# Designing a minibinder against a bacterial FlbD-family protein, one variant at a time

The target is a flagellar FlbD family protein from Bacteria, possibly one domain of a longer chain. The binder is a 73-residue minibinder.

Target sequence: MIQITRLDHTPLVINCDLIEMIEATPDTLLSLTTGRKVLVKESVAEVVARVVAHKQRVLGHPAALKAEGDPPRHPAPGAA

Starting design: GPSGPYIPLPGLFGSEAELREAVRQAVRVIRRIPSRAEKRLLVRALRILYRSAARARGIDPRRHLAALDRAVQ

Predicted complex (target, then binder):
């Protein structure tokens, strides 16, 4: 899930797996797998960066695990 | 479809041809960005995203991702 801002300034939380493509119009346009389209205030770069950050957190990126203060388990197995 | 340049997200491509097309479209977006800092952010993020997607599909991403690096210039 990532948070973005609609053009009317309201926040929206979206499942980034639903995003098929992002168009670089004067505004950023998200096209969803559902056929819906959402105009957002964030730039294309910001949206993609939030998608990447979310995916890295979900896939167990080692830096994300340490940032939450969990004690290290075993260096080799916990690297994934 | 899209009326101009767009960034496909990896759920849309499952072949090397589709990765190549995704990179071509992404380069068009990058070239239209006036901010050098924003270009670098987008390329850095896309390299991570597309590299991961290509590896999951058994595609060597290196030559395709080099096109993204060149678009920042």

Every structure and outcome below was computed, and no binding change was checked by experiment.

The starting design was modelled with two regions against the target. Near its beginning, a loop and short strand ran beside the target strand from Glu20 to Ala24. Binder Pro5, Ile7 and Leu9 made backbone-to-backbone hydrogen bonds there with target Ala24, Ile22 and Glu20, while Tyr6 covered target Met21 and Glu23.

The second region was the binder's helix 2. Its Leu41, Leu42, Ala45, Leu46, Ile48 and Leu49 met a largely greasy helical surface on the target, including Val44, Ala45, Val48, Ala49 and Val52. At one end, binder Glu38 hydrogen-bonded to target Ser43.

Each variant below was built on the current lead, the best design up to that point. Its mutations were carried forward only if it ranked higher.

## Proline 5 to tyrosine, isoleucine 7 to tryptophan, glutamate 38 to tryptophan

This variant ranked far lower in silico, so the starting design stayed the current lead. Pro5 and Ile7 had paired with the target strand through their backbones, and Glu38 had bonded to target Ser43 and touched Ala45. With three large aromatics in their place, the model no longer settled on a dependable arrangement. Crowding is a plausible reason, though the three mutations cannot be separated.

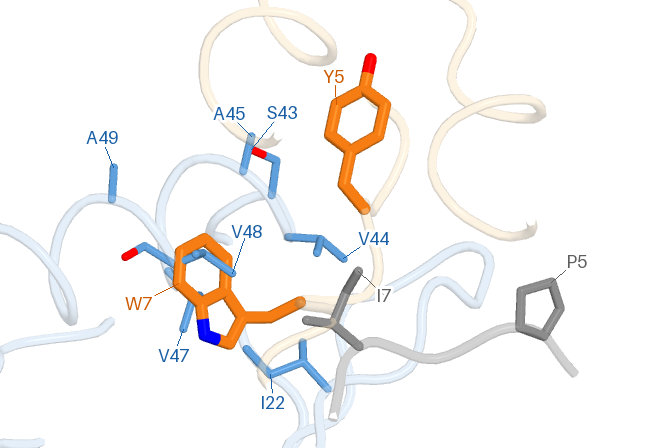
Tyrosine 5 and tryptophan 7 (orange) over the original side chains (gray), laid onto the earlier design's pose, with target residues including Ile22, Val44 and Val48 in blue. Throughout, dashed lines are the polar contacts of just the one model drawn; the text follows the consensus of the predictions, so the two can differ.

## Proline 2 to alanine, leucine 12 to valine, leucine 42 to glutamine

Predicted binding was greatly reduced, and the lead was unchanged. Pro2 had rested on target Met21 and Glu23, Leu12 on Glu20, and Leu42 on Val44, Ala45 and Val48. The first two mutations trimmed side chains; the third put a polar amide where a greasy one had met greasy neighbors. That mismatch may have contributed, but the modelled interface was too uncertain to assign blame.

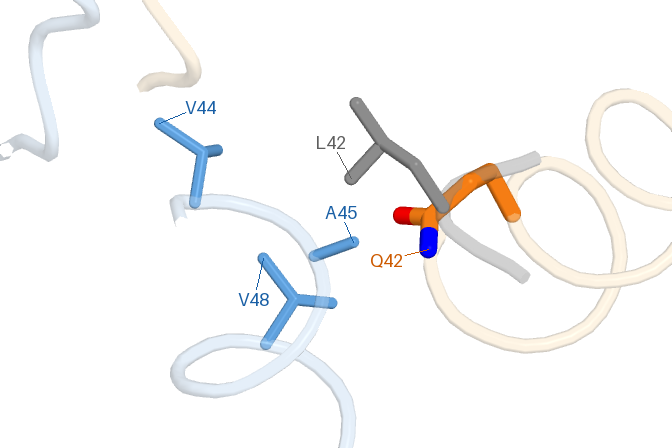
Leucine 42 to glutamine, shown with target Val44, Ala45 and Val48.

## Tyrosine 6 to asparagine, isoleucine 7 to leucine, valine 29 to methionine

This variant underperformed the starting design in silico by a clear margin and was not kept. The pose survived. Asn6 still touched target Met21 and Glu23, Leu7 kept its backbone bond to Ile22, and Met29 reached Glu23, Ala24 and Val44, where Val29 had made only marginal contact. Against those gains, the hydrogen bonds from binder Ser3 to Glu23 and from Glu38 to Ser43 disappeared. Asparagine is also smaller than tyrosine and lacks its ring, so it probably covered the target less well.

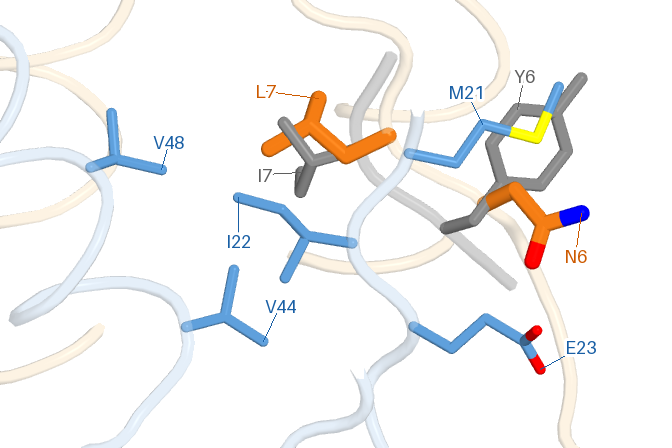
Tyrosine 6 to asparagine and isoleucine 7 to leucine, near target Met21, Ile22, Glu23, Val44 and Val48.

## Leucine 9 to methionine, glycine 11 to proline, alanine 53 to methionine

This combination was computed to be favorable and became the current lead. Leu9 had touched target Ile19 and Ile22; Met9 touched both, added Glu20 and Val51, and kept the backbone bond to Glu20. Pro11 came just within reach of Asp17 and Ile19, while residue 53 had no steady target contact before or after. Methionine's long, flexible, greasy side chain plausibly suited this pocket of mixed neighbors, although the gain belongs to the three mutations together.

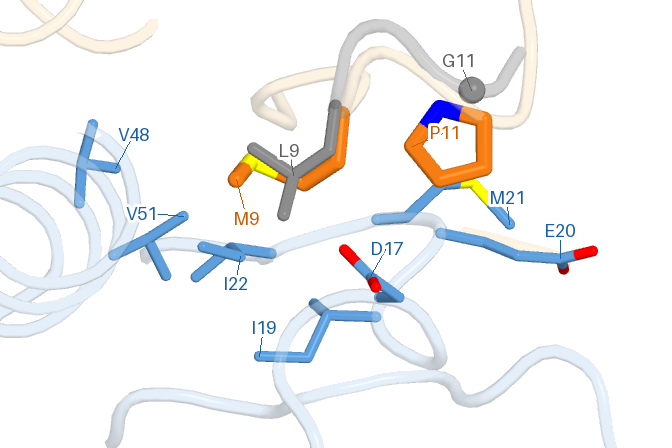
Leucine 9 to methionine and glycine 11 to proline, with target residues including Asp17, Ile19, Ile22 and Val51.

## Isoleucine 7 to valine, leucine 41 to phenylalanine

The variant ranked far below the current lead, which stayed in place. Ile7 had been bonded to target Ile22 through its backbone and touching Val44, while Leu41 had sat against Ala45 and Ala49. Valine is slightly smaller than isoleucine; phenylalanine is bulkier than leucine. The ring may have been too large for the space over those alanines, but no trustworthy pose emerged to show it.

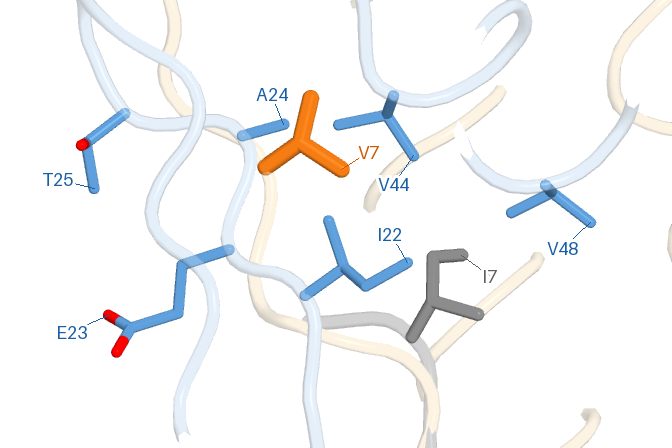
Isoleucine 7 to valine, laid onto the earlier design's pose, near target Ile22, Glu23, Ala24, Thr25, Val44 and Val48.

## Isoleucine 30 to valine, alanine 45 to aspartate, methionine 53 to alanine

Predicted binding was improved, and this variant became the current lead. Of the three positions, only 45 touched the target: Ala45 had met target Val48 and Ala49, whereas Asp45 met Ala49 and Val52. A backbone bond between binder Pro5 and target Ala24 was now present, while Leu41 lost contact with Ala45 and Leu42 with Val44. These mixed changes do not explain the improvement, and no single mutation can claim it.

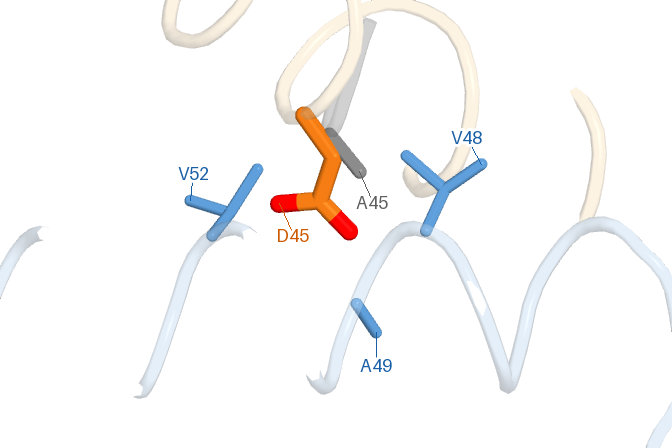
Alanine 45 to aspartate, with target Val48, Ala49 and Val52.

## Leucine 12 to histidine, aspartate 45 to alanine

This variant ranked about level with the current lead in silico, so it was not carried forward. Leu12 had lain against target Glu20 and Met21. His12 instead used its side chain to hydrogen-bond to the backbone of Asp17 and Ile19, and touched Glu20 and Thr33. Ala45 returned to Val48 and Ala49, and several helix 2 leucines gained contacts. The extra contacts brought no predicted advantage; perhaps new polar bonds merely replaced lost greasy contact at position 12.

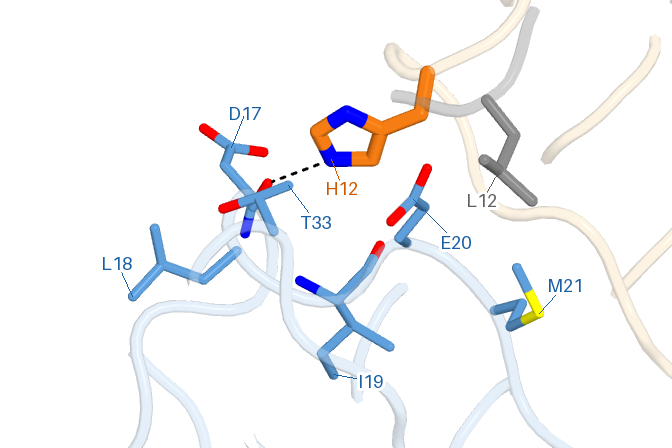
Leucine 12 to histidine, near target Asp17, Leu18, Ile19, Glu20, Met21 and Thr33.

## Methionine 9 to valine, proline 11 to aspartate, leucine 46 to valine

Predicted binding was essentially unchanged, and the current lead stayed. Val9 kept the backbone bond to target Glu20 but exchanged Met9's contact with Val51 for one with Met21. Asp11 formed a salt bridge with target Lys55, yet also sat near Asp17, which carries the same negative charge. Val46 only grazed Val48, where Leu46 had rested firmly. Attraction at Lys55 may have been offset by repulsion at Asp17 and the thinner greasy contact.

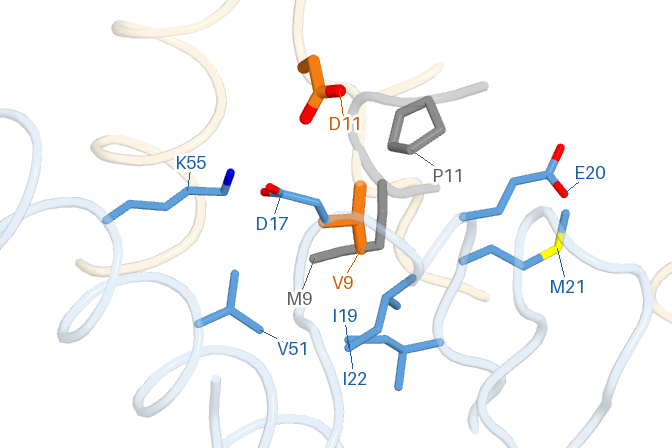
Methionine 9 to valine and proline 11 to aspartate, with target residues including Asp17, Ile19, Glu20, Val51 and Lys55.

## Tyrosine 6 to arginine, leucine 42 to phenylalanine

This variant was computed to be strongly unfavorable, leaving the lead as it was. Tyr6 had covered target Met21 and Glu23, and Leu42 had fitted against Ala45 and Val48. Arginine could in principle attract Glu23, but it gives up the aromatic ring, while phenylalanine adds bulk on the helix. The model gave no reliable interface, so neither mutation can be singled out.

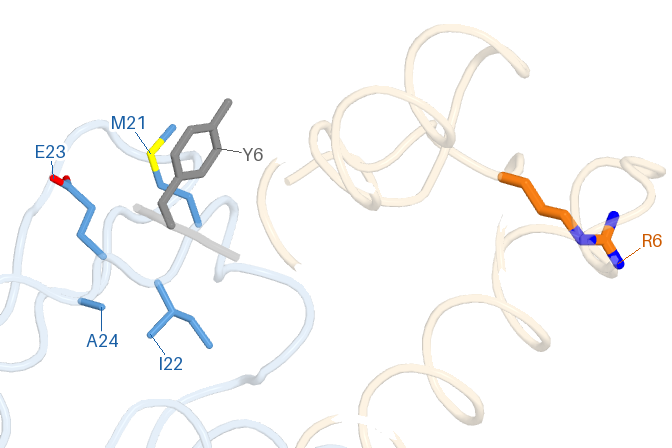
Tyrosine 6 to arginine, laid onto the earlier design's pose, with target Met21, Ile22, Glu23 and Ala24.

## Isoleucine 7 to tryptophan, aspartate 45 to alanine, leucine 46 to glutamate

The current lead outperformed this variant in silico by a wide margin. Ile7 had contributed its backbone bond to target Ile22 and a contact with Val44, Asp45 had met Ala49 and Val52, and Leu46 had covered Val48. Placing a charged glutamate opposite greasy Val48 is a likely liability, and tryptophan is much larger than isoleucine. The predicted complex lost its definition, so their shares remain unknown.

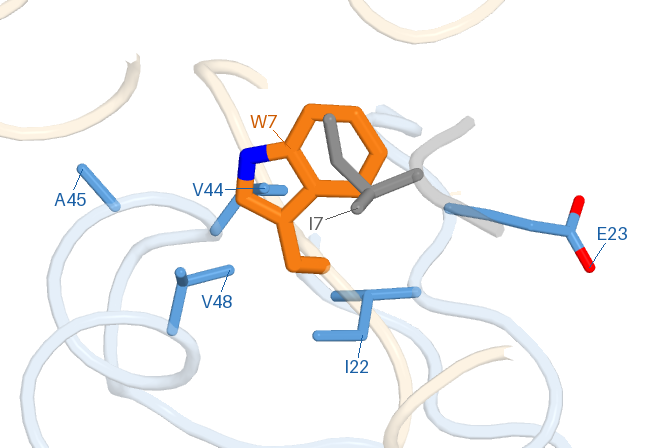
Isoleucine 7 to tryptophan, laid onto the earlier design's pose, near target Ile22, Glu23, Val44, Ala45 and Val48.

## Proline 5 to threonine, methionine 9 to phenylalanine, leucine 12 to glutamine

This variant ranked far lower, and the current lead held. Here the pose could still be read. Thr5 lost the backbone bond to target Ala24 and made only slight contact nearby. Phe9 kept its bond to Glu20 and still touched Ile19, Ile22 and Val51, adding Val48. Gln12 lost Leu12's hold on Glu20 and Met21, and binder Pro2 and Leu46 also lost contacts. The broad loss of contact is consistent with weaker predicted binding, even with a greasy residue at position 9.

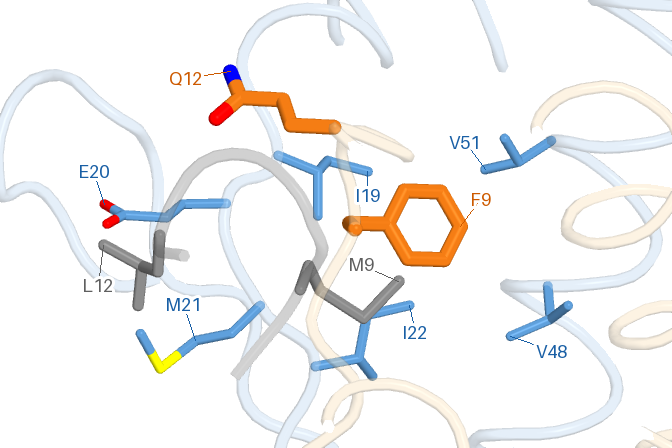
Methionine 9 to phenylalanine and leucine 12 to glutamine, with target Ile19, Glu20, Met21, Ile22, Val48 and Val51.

## Isoleucine 7 to valine, glutamate 38 to tyrosine

Predicted binding was sharply reduced, so nothing was carried forward. Ile7 had been held by target Ile22 and Val44, and Glu38 had rested against Ala45. Tyrosine replaces a charged, flexible side chain with a bulky ring beside a small alanine, which may have fitted poorly. The variant had no settled pose in which to test that idea.

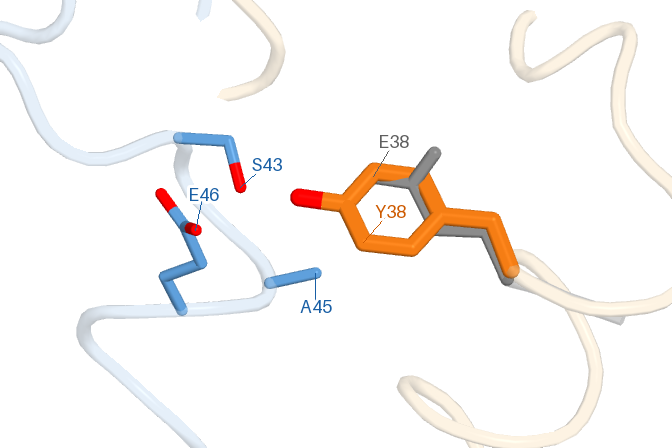
Glutamate 38 to tyrosine, laid onto the earlier design's pose, with target Ser43, Ala45 and Glu46.

## Isoleucine 7 to leucine, glutamate 38 to phenylalanine, aspartate 45 to glutamate

This variant ranked far below the current lead in silico and was set aside. Before the change, Ile7 met target Ile22 and Val44, Glu38 met Ala45, and Asp45 met Ala49 and Val52. Glutamate 45 preserved the negative charge but was longer; phenylalanine 38 removed a charge and added a ring. Bulk at position 38 is again a possible cause, though the modelled interface was unreliable and the mutations were made together.

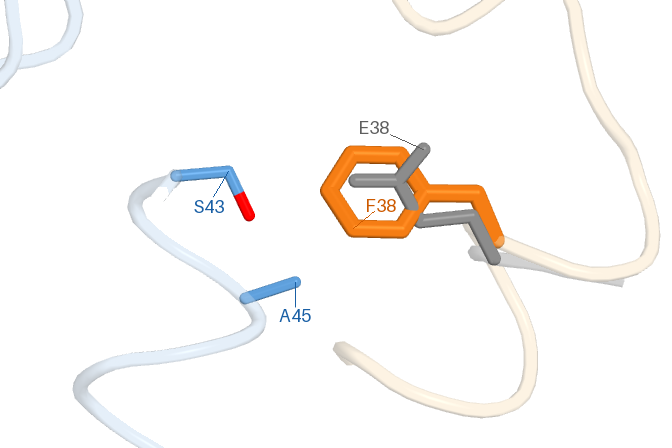
Glutamate 38 to phenylalanine, laid onto the earlier design's pose, near target Ser43 and Ala45.

## Tyrosine 6 to arginine, proline 34 to arginine, aspartate 45 to alanine

The variant was computed to be plainly unfavorable, and the lead did not change. Arg6 still lay on target Met21 and Glu23, but neighboring Pro2 lost its contacts with both. Residue 34 touched nothing on the target in either form. Ala45 moved back to Val48 and Ala49, and Leu41 regained alanine contacts. Losing tyrosine's ring may have weakened the cover over Met21, but the other mutations could also have mattered.

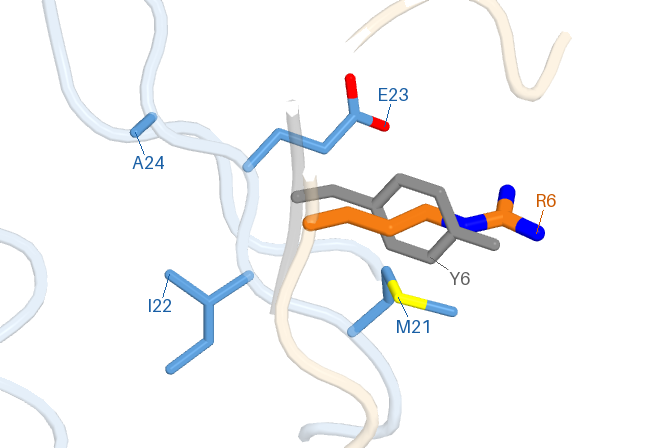
Tyrosine 6 to arginine, with target Met21, Ile22, Glu23 and Ala24.

## Serine 15 to asparagine, leucine 19 to phenylalanine

This variant outperformed its predecessor in silico and became the current lead. Neither position had a steady target contact before or after the change: residue 15 sits in a loop and residue 19 in helix 1. The interface contacts therefore do not explain the gain. An effect on the binder's own folding is possible, but untested here.

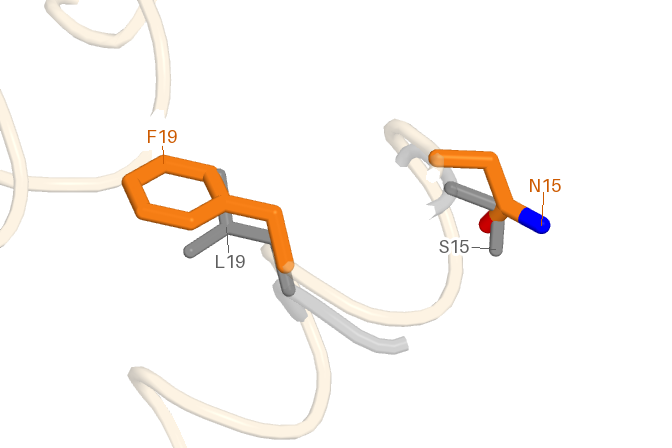
Serine 15 to asparagine and leucine 19 to phenylalanine, with no target residue close enough to be drawn.

## Methionine 9 to arginine, leucine 12 to tyrosine, arginine 51 to glutamine

Predicted binding fell steeply, and the current lead was retained. Met9 had touched target Ile19, Glu20, Ile22 and Val51, and Leu12 had covered Glu20 and Met21; Arg51 had no steady contact. Arginine's charge was probably a poor match for the greasy residues around position 9. No dependable pose remained, so the effect of tyrosine 12 is unresolved.

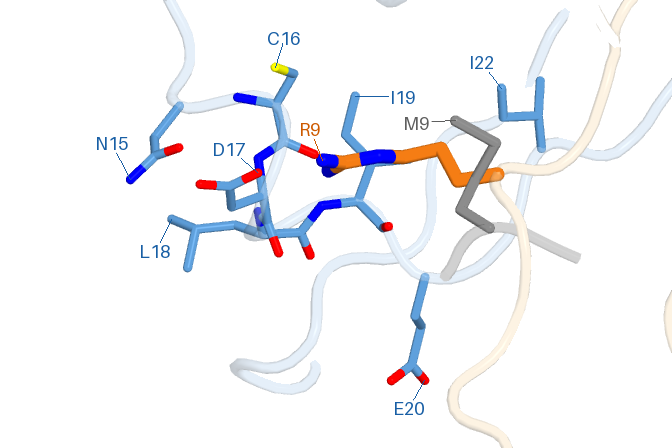
Methionine 9 to arginine, laid onto the earlier design's pose, near target residues including Asp17, Ile19, Glu20 and Ile22.

## Tyrosine 6 to tryptophan, leucine 46 to tyrosine, serine 52 to tyrosine

This variant ranked far lower than the current lead and was not kept. Tyr6 had covered target Met21 and Glu23, Leu46 had rested on Val48, and Ser52 had made no steady contact. Tryptophan retained aromatic character at position 6, so a ring alone was not enough to preserve the prediction. Added bulk at three sites may have disturbed the fit, but the model could not place the interface with confidence.

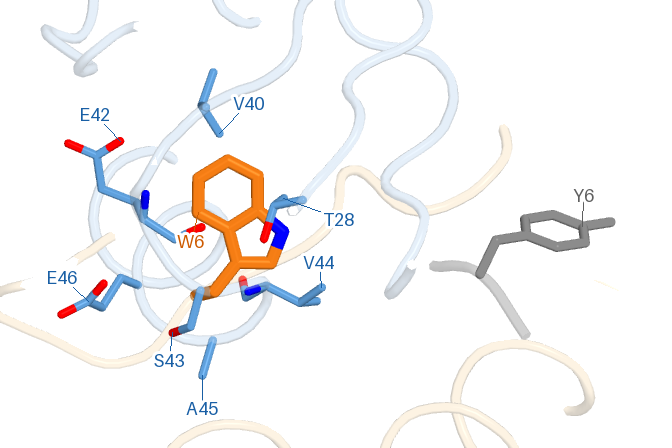
Tyrosine 6 to tryptophan, laid onto the earlier design's pose, with target residues including Val40, Ser43, Val44 and Ala45.

## The best design and what this target wants

The overall best was the variant with asparagine 15 and phenylalanine 19, which also carried methionine 9, proline 11, valine 30 and aspartate 45. It ranked far higher than the starting design in silico, with a confidently predicted interface.

Best design: GPSGPYIPMPPLFGNEAEFREAVRQAVRVVRRIPSRAEKRLLVRDLRILYRSAARARGIDPRRHLAALDRAVQ

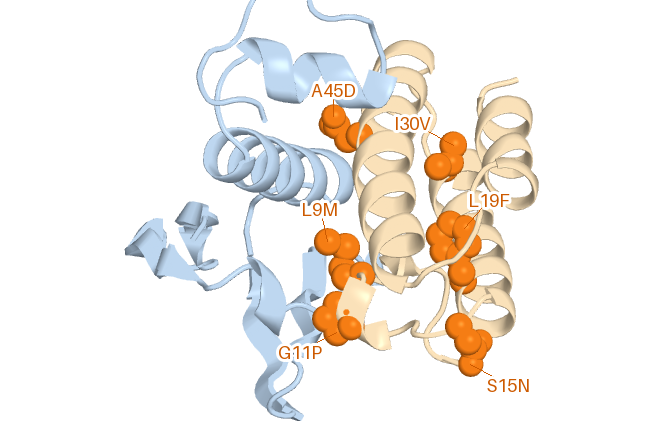
The whole complex, with the target in pale blue, the binder in pale orange, and side chains that differ from the starting design as orange spheres.

The predictions favor a binder that holds the target in two places. Along the target strand from Glu20 to Ala24, the backbones of Pro5, Ile7 and Met9 carry the pairing. Keep Pro5 and Ile7: every variant that replaced either ranked lower, though always alongside other mutations. Tyr6 is the best-supported choice over target Met21 and Glu23, since asparagine, arginine and tryptophan all appeared in lower-ranked variants.

Position 9 wants a greasy side chain of suitable shape. Methionine was in the lead and valine in a variant that ranked level, whereas phenylalanine and arginine came with large losses. At position 12, leucine is a sound default and histidine looks tolerable.

On helix 2, leucines 41, 42 and 46 suit the target's greasy helical surface around Ala45, Val48 and Ala49. Avoid large aromatics at these positions and at Glu38, and avoid polar or charged replacements at 42 and 46; all came with large predicted losses, never in isolation. Valine at 46 may be tolerated. Aspartate 45 is only tentatively favored, because returning it to alanine once made no difference overall.

Finally, residues away from the interface deserve attention too: the changes at 15 and 19 came with a predicted gain without touching the target.